# Designing a minibinder for a lysidine-tRNA(Ile) synthetase domain

The target is a Chloroflexota protein containing a lysidine-tRNA(Ile) synthetase C-terminal domain; this sequence may cover only one domain.

Target: MPLPGEVAIPGTPWIARAELLTGALMEEVKTALRRADWPEVWRLLANSRYVVYVDAQGIDTCLQVRTRRPGDRIQPLGMTHEKKVQDILVDYHIARSEREFIPLFFSASHCIWLAGICLDERVRLTRNTEHVARLSIIPKAP

Its site combines two helical tryptophans with neighboring loops and strands. The binder has 64 residues in three helices.

Starting binder: SEDERMNEFMEKAIEEYEKLRKIIDEIDDEDLRRRLIDEINDAMLYLMNLSIGQFLRFMKELEQ

A model of the two together, with the target as the first chain:
Amino acid sequence: MPLPGEVAIPGTPWIARAELLTGALMEEVKTALRRADWPEVWRLLANSRYVVYVDAQGIDTCLQVRTRRPGDRIQPLGMTHEKKVQDILVDYHIARSEREFIPLFFSASHCIWLAGICLDERVRLTRNTEHVARLSIIPKAP
Amino acid sequence: SEDERMNEFMEKAIEEYEKLRKIIDEIDDEDLRRRLIDEINDAMLYLMNLSIGQFLRFMKELEQ
Repeated sequence: MPLPGEVAIPGTPWIARAELLTGALMEEVKTALRRADWPEVWRLLANSRYVVYVDAQGIDTCLQVRTRRPGDRIQPLGMTHEKKVQDILVDYHIARSEREFIPLFFSASHCIWLAGICLDERVRLTRNTEHVARLSIIPKAP
Repeated sequence: SEDERMNEFMEKAIEEYEKLRKIIDEIDDEDLRRRLIDEINDAMLYLMNLSIGQFLRFMKELEQ
């Protein structure tokens, strides 16, 4: 999946999408981030279970999006080391039937988003973020 | 909906933050006042990176 771009995820109800913030919105977000003006960042960015905003610096211009495989890992927000995706799903009591459909977003071999469940620590928005990507999952048409 | 619960929580969090800012604004020591604001803003910016799934799990645990 190119950035920007979208791809239908085989065997799931989801289309994955990635966009770069540009123009006035990017400048407003960058200004608010520099001040850690979190109420303004919240108002500027429309978050949901299906959407996340990430620091685009250091992610690839092409992302892989797929479902989980044995041994997949992500570094959850607040942790200093990676944790197995399977362990996160167990700890969060995600139903076994749901686990097989959850999209994972990868920059190279690095998982950056377990969609709707866990963001990777290394792509979090900070005061120093200058470029922001919007990652989303969209239901496939009926 | 999960999105609605997250939005309601964040609106409430902003309201409480504004109340806290009014209390901090009454502190005479300008340096202490600035430091408190910076620390709170940094903590909240960090927490805003939580995905909605982590947020809803956390809220469920608090209810117990």

All structures and outcomes here are computed, not measured. Each step is compared with the baseline, the best design so far.

## The end of helix 2 and the turn into helix 3

Q: Binder Met48, in helix 2, rests against target Trp38, Val41 and Trp42. What does changing methionine 48 to isoleucine do?

A: The modelled interface improves, and this becomes the baseline. Ile48 keeps those neighbors and adds a backbone hydrogen bond to target Asn47. A stiffer, branched side chain may fit this hydrophobic patch better.

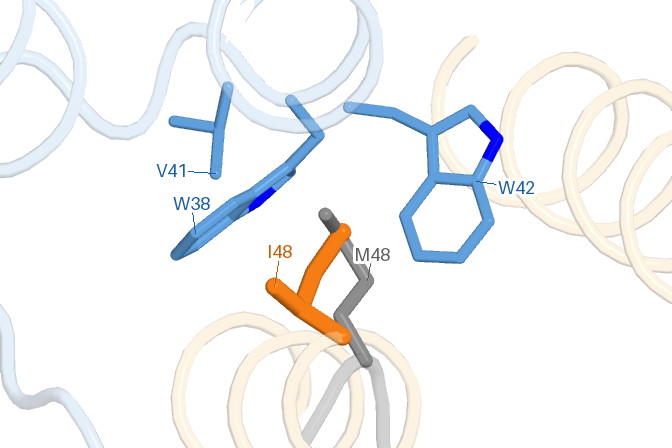
Methionine 48 to isoleucine beside target Trp38, Val41 and Trp42, with the old side chain gray, the new one orange and target residues blue. Only one of the repeated predictions is pictured each time, with dashes for its possible hydrogen bonds; the discussion ignores those that don't recur across predictions.

Q: In helix 3, binder Ile52 touches target Ser48, Arg49 and Gly116, and binder Gly53 bonds backbone to backbone with Gly116. How do isoleucine 52 to threonine and glycine 53 to isoleucine fare together?

A: The pair underperforms in silico and is dropped. Neither new residue holds a lasting target contact. Added polarity at 52 or bulk at 53 could unseat the start of the helix.

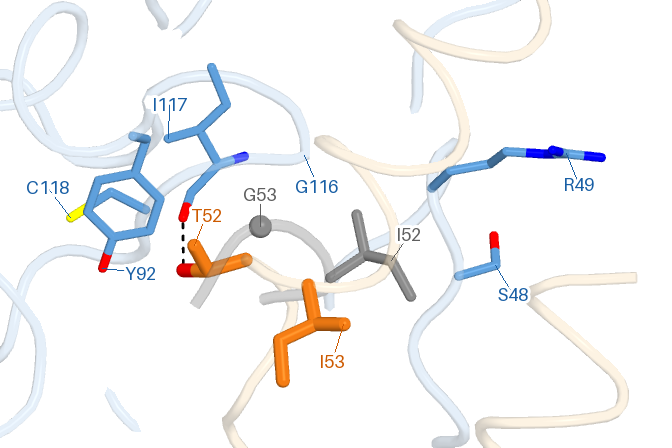
Isoleucine 52 to threonine and glycine 53 to isoleucine near target Ser48, Arg49 and Gly116.

Q: Binder Ser51, in the turn, hydrogen-bonds to the backbone of target Ile117 and Cys118. What follows from serine 51 to alanine?

A: The prediction is about level, so serine stays. Ala51 loses those bonds and touches target Trp42, while binder Gly53 gains a backbone bond to target Trp113. The new contacts may compensate.

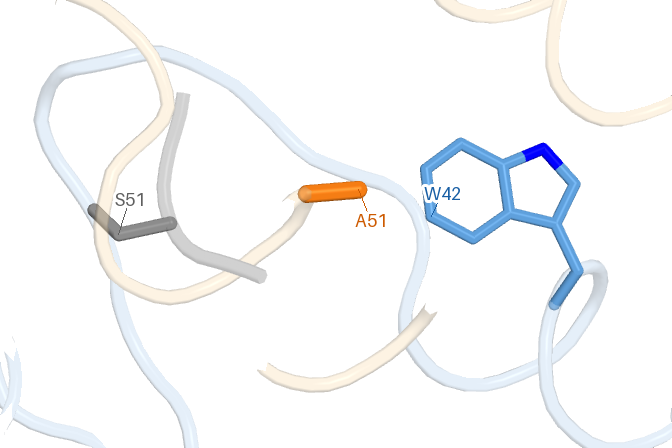
Serine 51 to alanine near target Trp42, with the old binder overlaid on the new pose.

Q: Binder Tyr17, in helix 1, touches target Trp38. In the turn, binder Leu50 touches target Leu77 and bonds through its backbone to Asn47. What about tyrosine 17 to lysine with leucine 50 to isoleucine?

A: This is a predicted loss, and neither is kept. Lys17 still reaches Trp38, and Ile50 keeps its backbone bond but leaves Leu77. Losing either the aromatic ring or the leucine contact could be responsible.

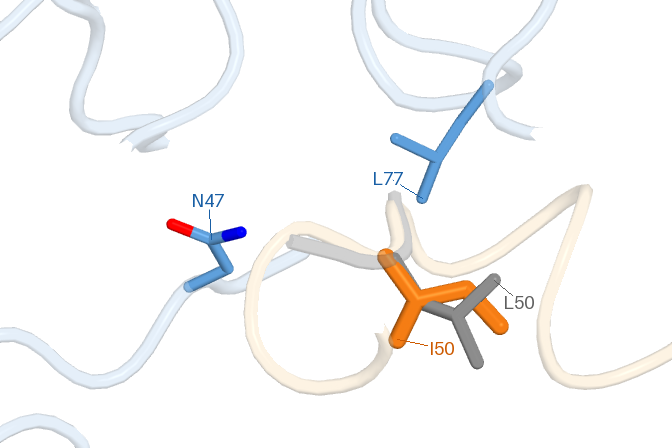
Leucine 50 to isoleucine near target Asn47 and Leu77.

Q: Binder Asn7, in helix 1, hydrogen-bonds to target Trp42, and binder Ser51 bonds to the Ile117 and Cys118 backbone. What happens with asparagine 7 to methionine and serine 51 to arginine?

A: The modelled interaction gets weaker, so the baseline stands. Met7 touches Trp42 without the bond, and Arg51 lies against target Val52 and Leu119. Since alanine is tolerated at 51, arginine's size or charge is a suspect, though Met7 may contribute.

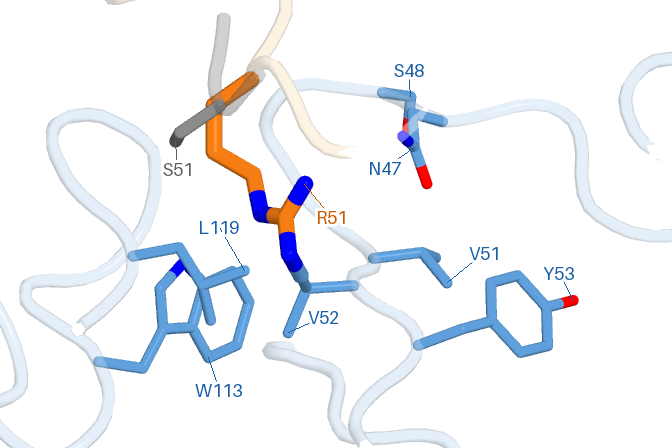
Serine 51 to arginine near target Val52, Trp113 and Leu119.

## The target's loops and the Tyr92 edge

Q: Binder Tyr46, in helix 2, touches target Leu77 and Gly78 and hydrogen-bonds to Glu121 and Arg124. Binder Arg57, in helix 3, touches target Tyr92 and bonds to the Asp91 backbone. What comes of tyrosine 46 to phenylalanine with arginine 57 to proline?

A: Little changes in silico, and neither is adopted. Phe46 retains Leu77 and Gly78, while Pro57 meets Tyr92 and Ile117. The lost hydrogen bonds appear dispensable.

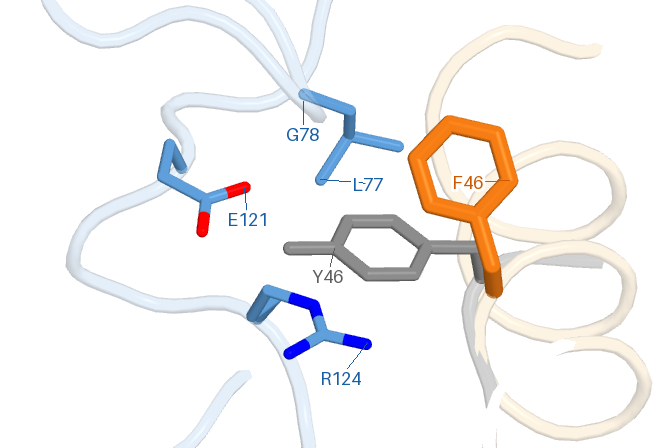
Tyrosine 46 to phenylalanine among target Leu77, Gly78, Glu121 and Arg124.

Q: Binder Lys60, in helix 3, only grazes target His93. Does lysine 60 to leucine matter?

A: The modelled interface is about as good, and lysine remains. Leu60 finds no regular partner, suggesting that this position lies outside the useful interface.

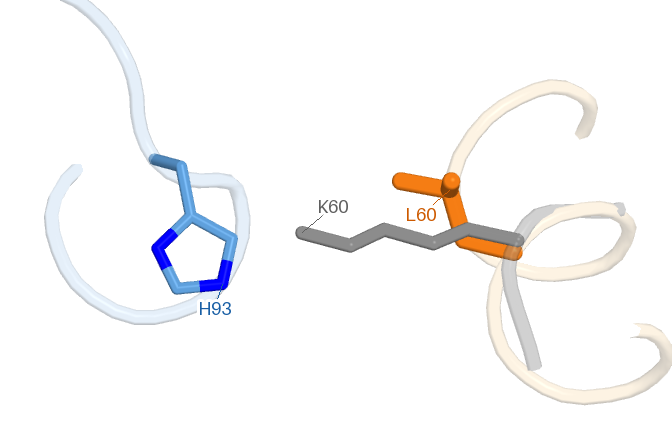
Lysine 60 to leucine near target His93.

Q: Binder Asn49, in helix 2, touches target Leu77 and Arg124 and hydrogen-bonds to Asn47 and the Leu125 backbone. Binder Asn7 bonds to target Trp42. How do asparagine 7 to leucine and asparagine 49 to tyrosine perform?

A: The modelled interface deteriorates sharply, and the pair is discarded. Leu7 touches Trp42 without bonding, and Tyr49 reaches additional target residues, including Val52, Tyr53 and Leu119. However, the binder shifts and its Glu2 loses a salt bridge to target Arg49. The ring may be too large to fit without displacing the binder, although Leu7's share is unknown.

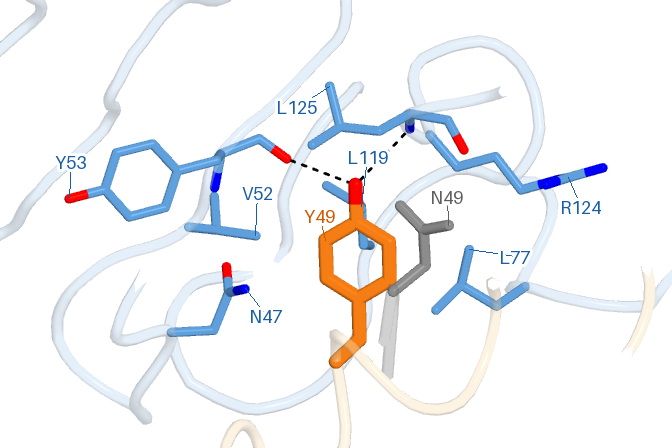
Asparagine 49 to tyrosine among target Asn47, Tyr53, Leu77, Leu119 and Leu125.

Q: Binder Arg57 lies against target Asp91 and Tyr92. What does arginine 57 to alanine do alone?

A: The predicted result is essentially unchanged, and the baseline holds. Ala57 just brushes Tyr92, so the long, charged side chain seems to contribute little.

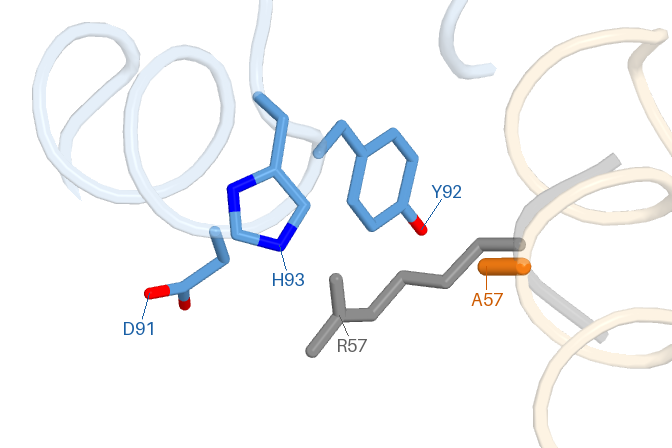
Arginine 57 to alanine near target Asp91, Tyr92 and His93.

Q: Binder Ile52 contacts target Ser48, Arg49 and Gly116, while binder Arg57 contacts Asp91 and Tyr92. What about isoleucine 52 to valine with arginine 57 to glutamine?

A: The result is a predicted gain, and both enter the baseline. Val52 keeps Ser48 and Arg49, and Gln57 keeps Tyr92. A smaller nonpolar residue may seat helix 3 more comfortably, but the contacts offer no clear explanation, and neither substitution is tested alone.

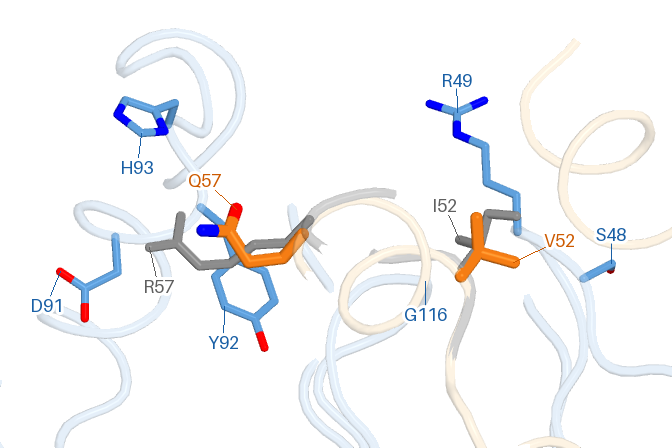
Isoleucine 52 to valine and arginine 57 to glutamine near target Ser48, Arg49, Asp91 and Tyr92.

## The tryptophan face and the Gly116 to Leu119 segment

Q: In helix 2, binder Asn41 hydrogen-bonds to target Trp38, and binder Tyr46 now touches only Leu77. What follows from asparagine 41 to aspartate with tyrosine 46 to phenylalanine?

A: The pair performs much like the baseline in silico and is set aside. Both retain their contacts, and Asp41 adds a salt bridge to target Arg127. The cost of stripping water from the charges may cancel its benefit.

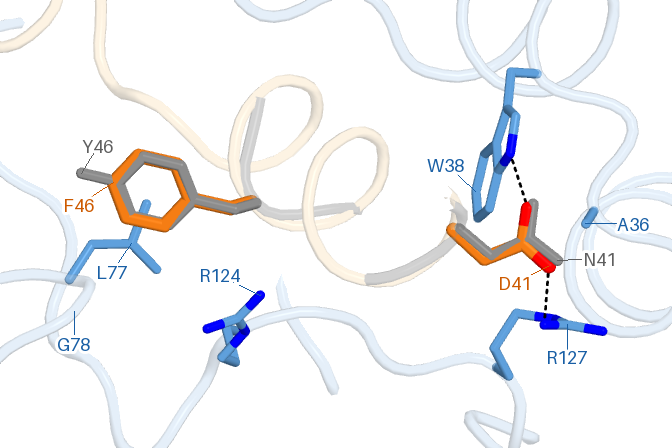
Asparagine 41 to aspartate and tyrosine 46 to phenylalanine near target Trp38, Leu77 and Arg127.

Q: Binder Gln54, in helix 3, touches target Tyr92 and Cys118 and hydrogen-bonds to the backbone of Ile117 and Leu119. Binder Asn7 bonds to target Trp42. How do asparagine 7 to alanine and glutamine 54 to asparagine fare?

A: They underperform in silico and are not retained. Ala7 hardly reaches Trp42. Asn54 keeps the Ile117 bond and forms one to Tyr92, but loses Cys118 and Leu119. Shorter reach at either position could explain the result.

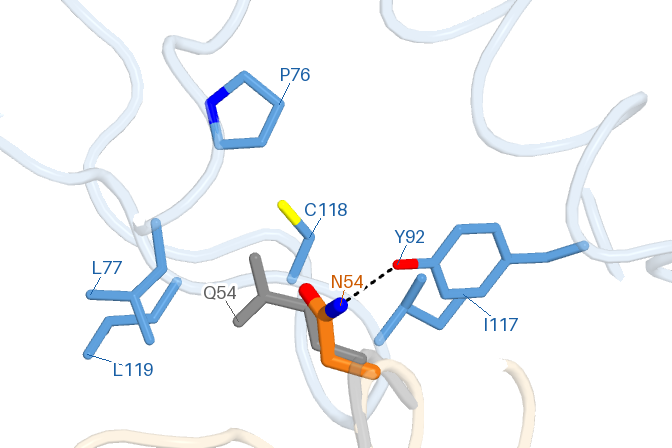
Glutamine 54 to asparagine among target Tyr92, Ile117, Cys118 and Leu119.

Q: Binder Met6 and Met10, in helix 1, both lean on target Trp42. What happens with methionine 6 to phenylalanine and methionine 10 to isoleucine?

A: The modelled interaction gets stronger, and both join the baseline. Each still touches Trp42, and Phe6 also reaches target Asn47. Less flexible hydrophobic side chains probably cover the tryptophan better, though their separate effects are unknown.

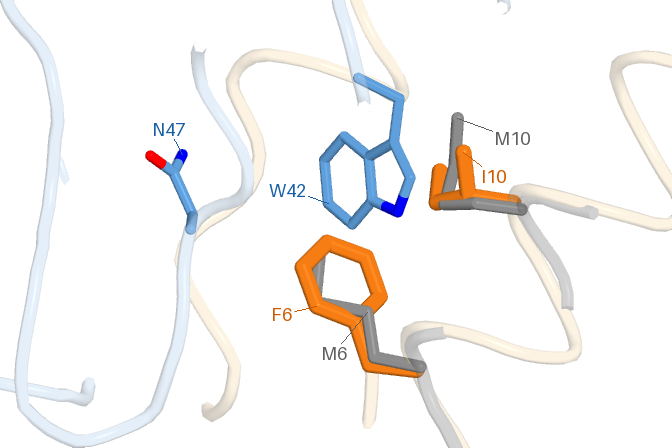
Methionine 6 to phenylalanine and methionine 10 to isoleucine beside target Trp42 and Asn47.

Q: Binder Gly53 bonds to the target Gly116 backbone, and binder Gln54 to that of Ile117 and Leu119. What comes of glycine 53 to leucine with glutamine 54 to tryptophan?

A: A large predicted loss follows, so both are rejected. Leu53 keeps the Gly116 bond and adds contacts with target Arg49 and Ile117. Trp54 engages only Tyr92, and binder Ser51 loses its bond to target Trp113. The added bulk likely disrupts the close fit along this segment.

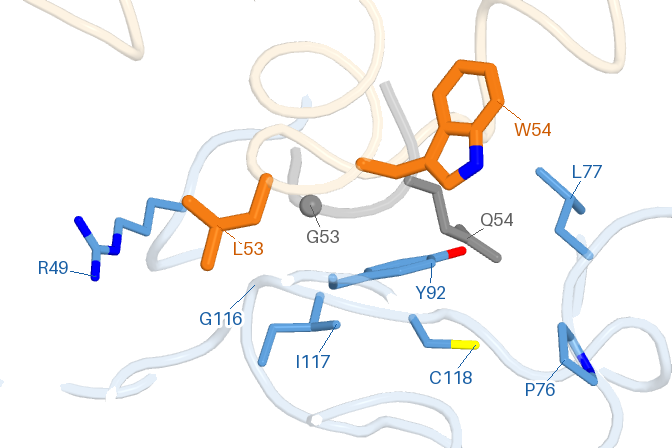
Glycine 53 to leucine and glutamine 54 to tryptophan near target Arg49, Tyr92, Gly116 and Ile117.

Q: Binder Ile48 touches target Trp42 and bonds through its backbone to Asn47; binder Leu56, in helix 3, has no consistent target partner. What about isoleucine 48 to alanine with leucine 56 to glutamate?

A: The modelled interface deteriorates greatly, and the baseline is kept. Ala48 retains only the backbone bond, probably leaving a gap beside Trp42. Glu56 makes no lasting target contact, but its charge could disturb the binder's own fold.

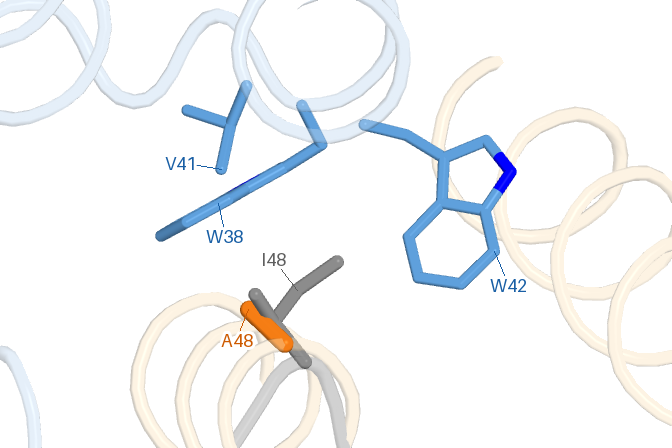
Isoleucine 48 to alanine beside target Trp38, Val41 and Trp42.

Q: Binder Ile14, in helix 1, sits against target Trp38 and Pro39. What does isoleucine 14 to leucine do?

A: The prediction holds steady, and isoleucine stays. Leu14 touches the same residues, suggesting that either hydrophobic shape fits.

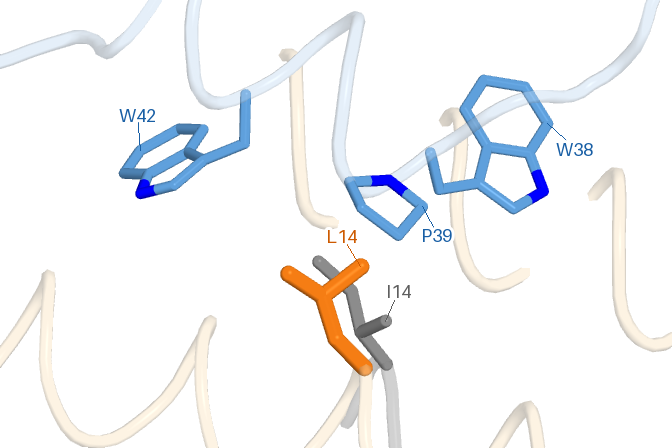
Isoleucine 14 to leucine near target Trp38, Pro39 and Trp42.

Q: Binder Phe6 contacts target Trp42 and Asn47, and binder Leu45, in helix 2, contacts Trp38 and Thr126. How do phenylalanine 6 to leucine and leucine 45 to isoleucine perform?

A: They roughly match the baseline in silico and are not carried forward. Both keep their neighbors, and Ile45 adds target Leu125. Position 6 apparently does not require an aromatic ring.

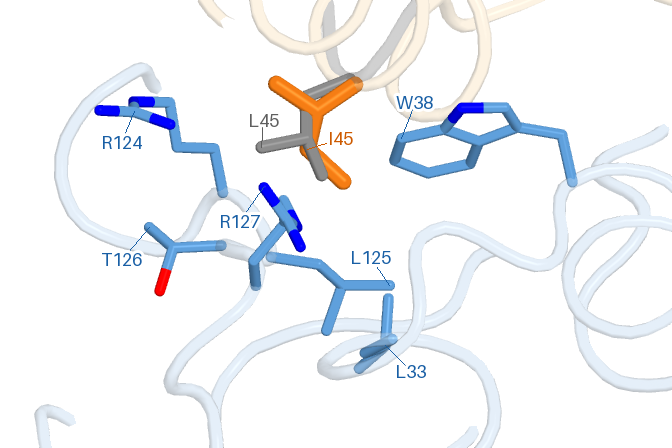
Leucine 45 to isoleucine among target Trp38, Leu125 and Thr126.

## The whole interface

The best design carries binder Phe6, Ile10, Ile48, Val52 and Gln57. It far outperforms the start in silico, and its interface is predicted with confidence.

Final binder: SEDERFNEFIEKAIEEYEKLRKIIDEIDDEDLRRRLIDEINDAMLYLINLSVGQFLQFMKELEQ

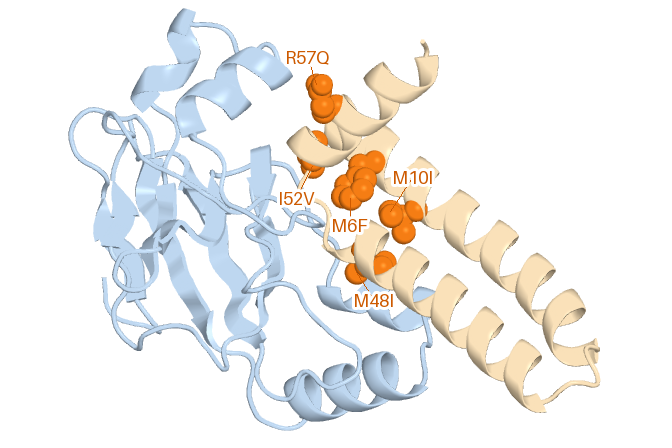
The final complex, with the target pale blue, the binder pale orange and side chains that differ from the start as orange spheres.

The predictions favor hydrophobic cover for target Trp38 and Trp42, supplied by binder positions 6, 10, 14, 17, 44, 45 and 48. Isoleucine at 48 is the only substitution to give a predicted gain alone; phenylalanine at 6 with isoleucine at 10 gives one jointly.

Around the turn, the models favor a compact, hydrogen-bonded fit: binder Asn49 against target Leu125, Leu50 against Leu77, serine or alanine at 51, Val52 beside target Ser48 and Arg49, and Gly53 and Gln54 along the target backbone from Gly116 to Leu119. Binder Asn7, bonded to Trp42, also seems worth keeping, although it is never replaced alone.

The predictions argue against bulky residues at binder positions 49, 51, 53 and 54, and against shrinking 48, with the caveat that this evidence comes from paired substitutions. Positions 46, 57 and 60 appear more tolerant, and extra contacts or salt bridges do not by themselves bring a predicted gain.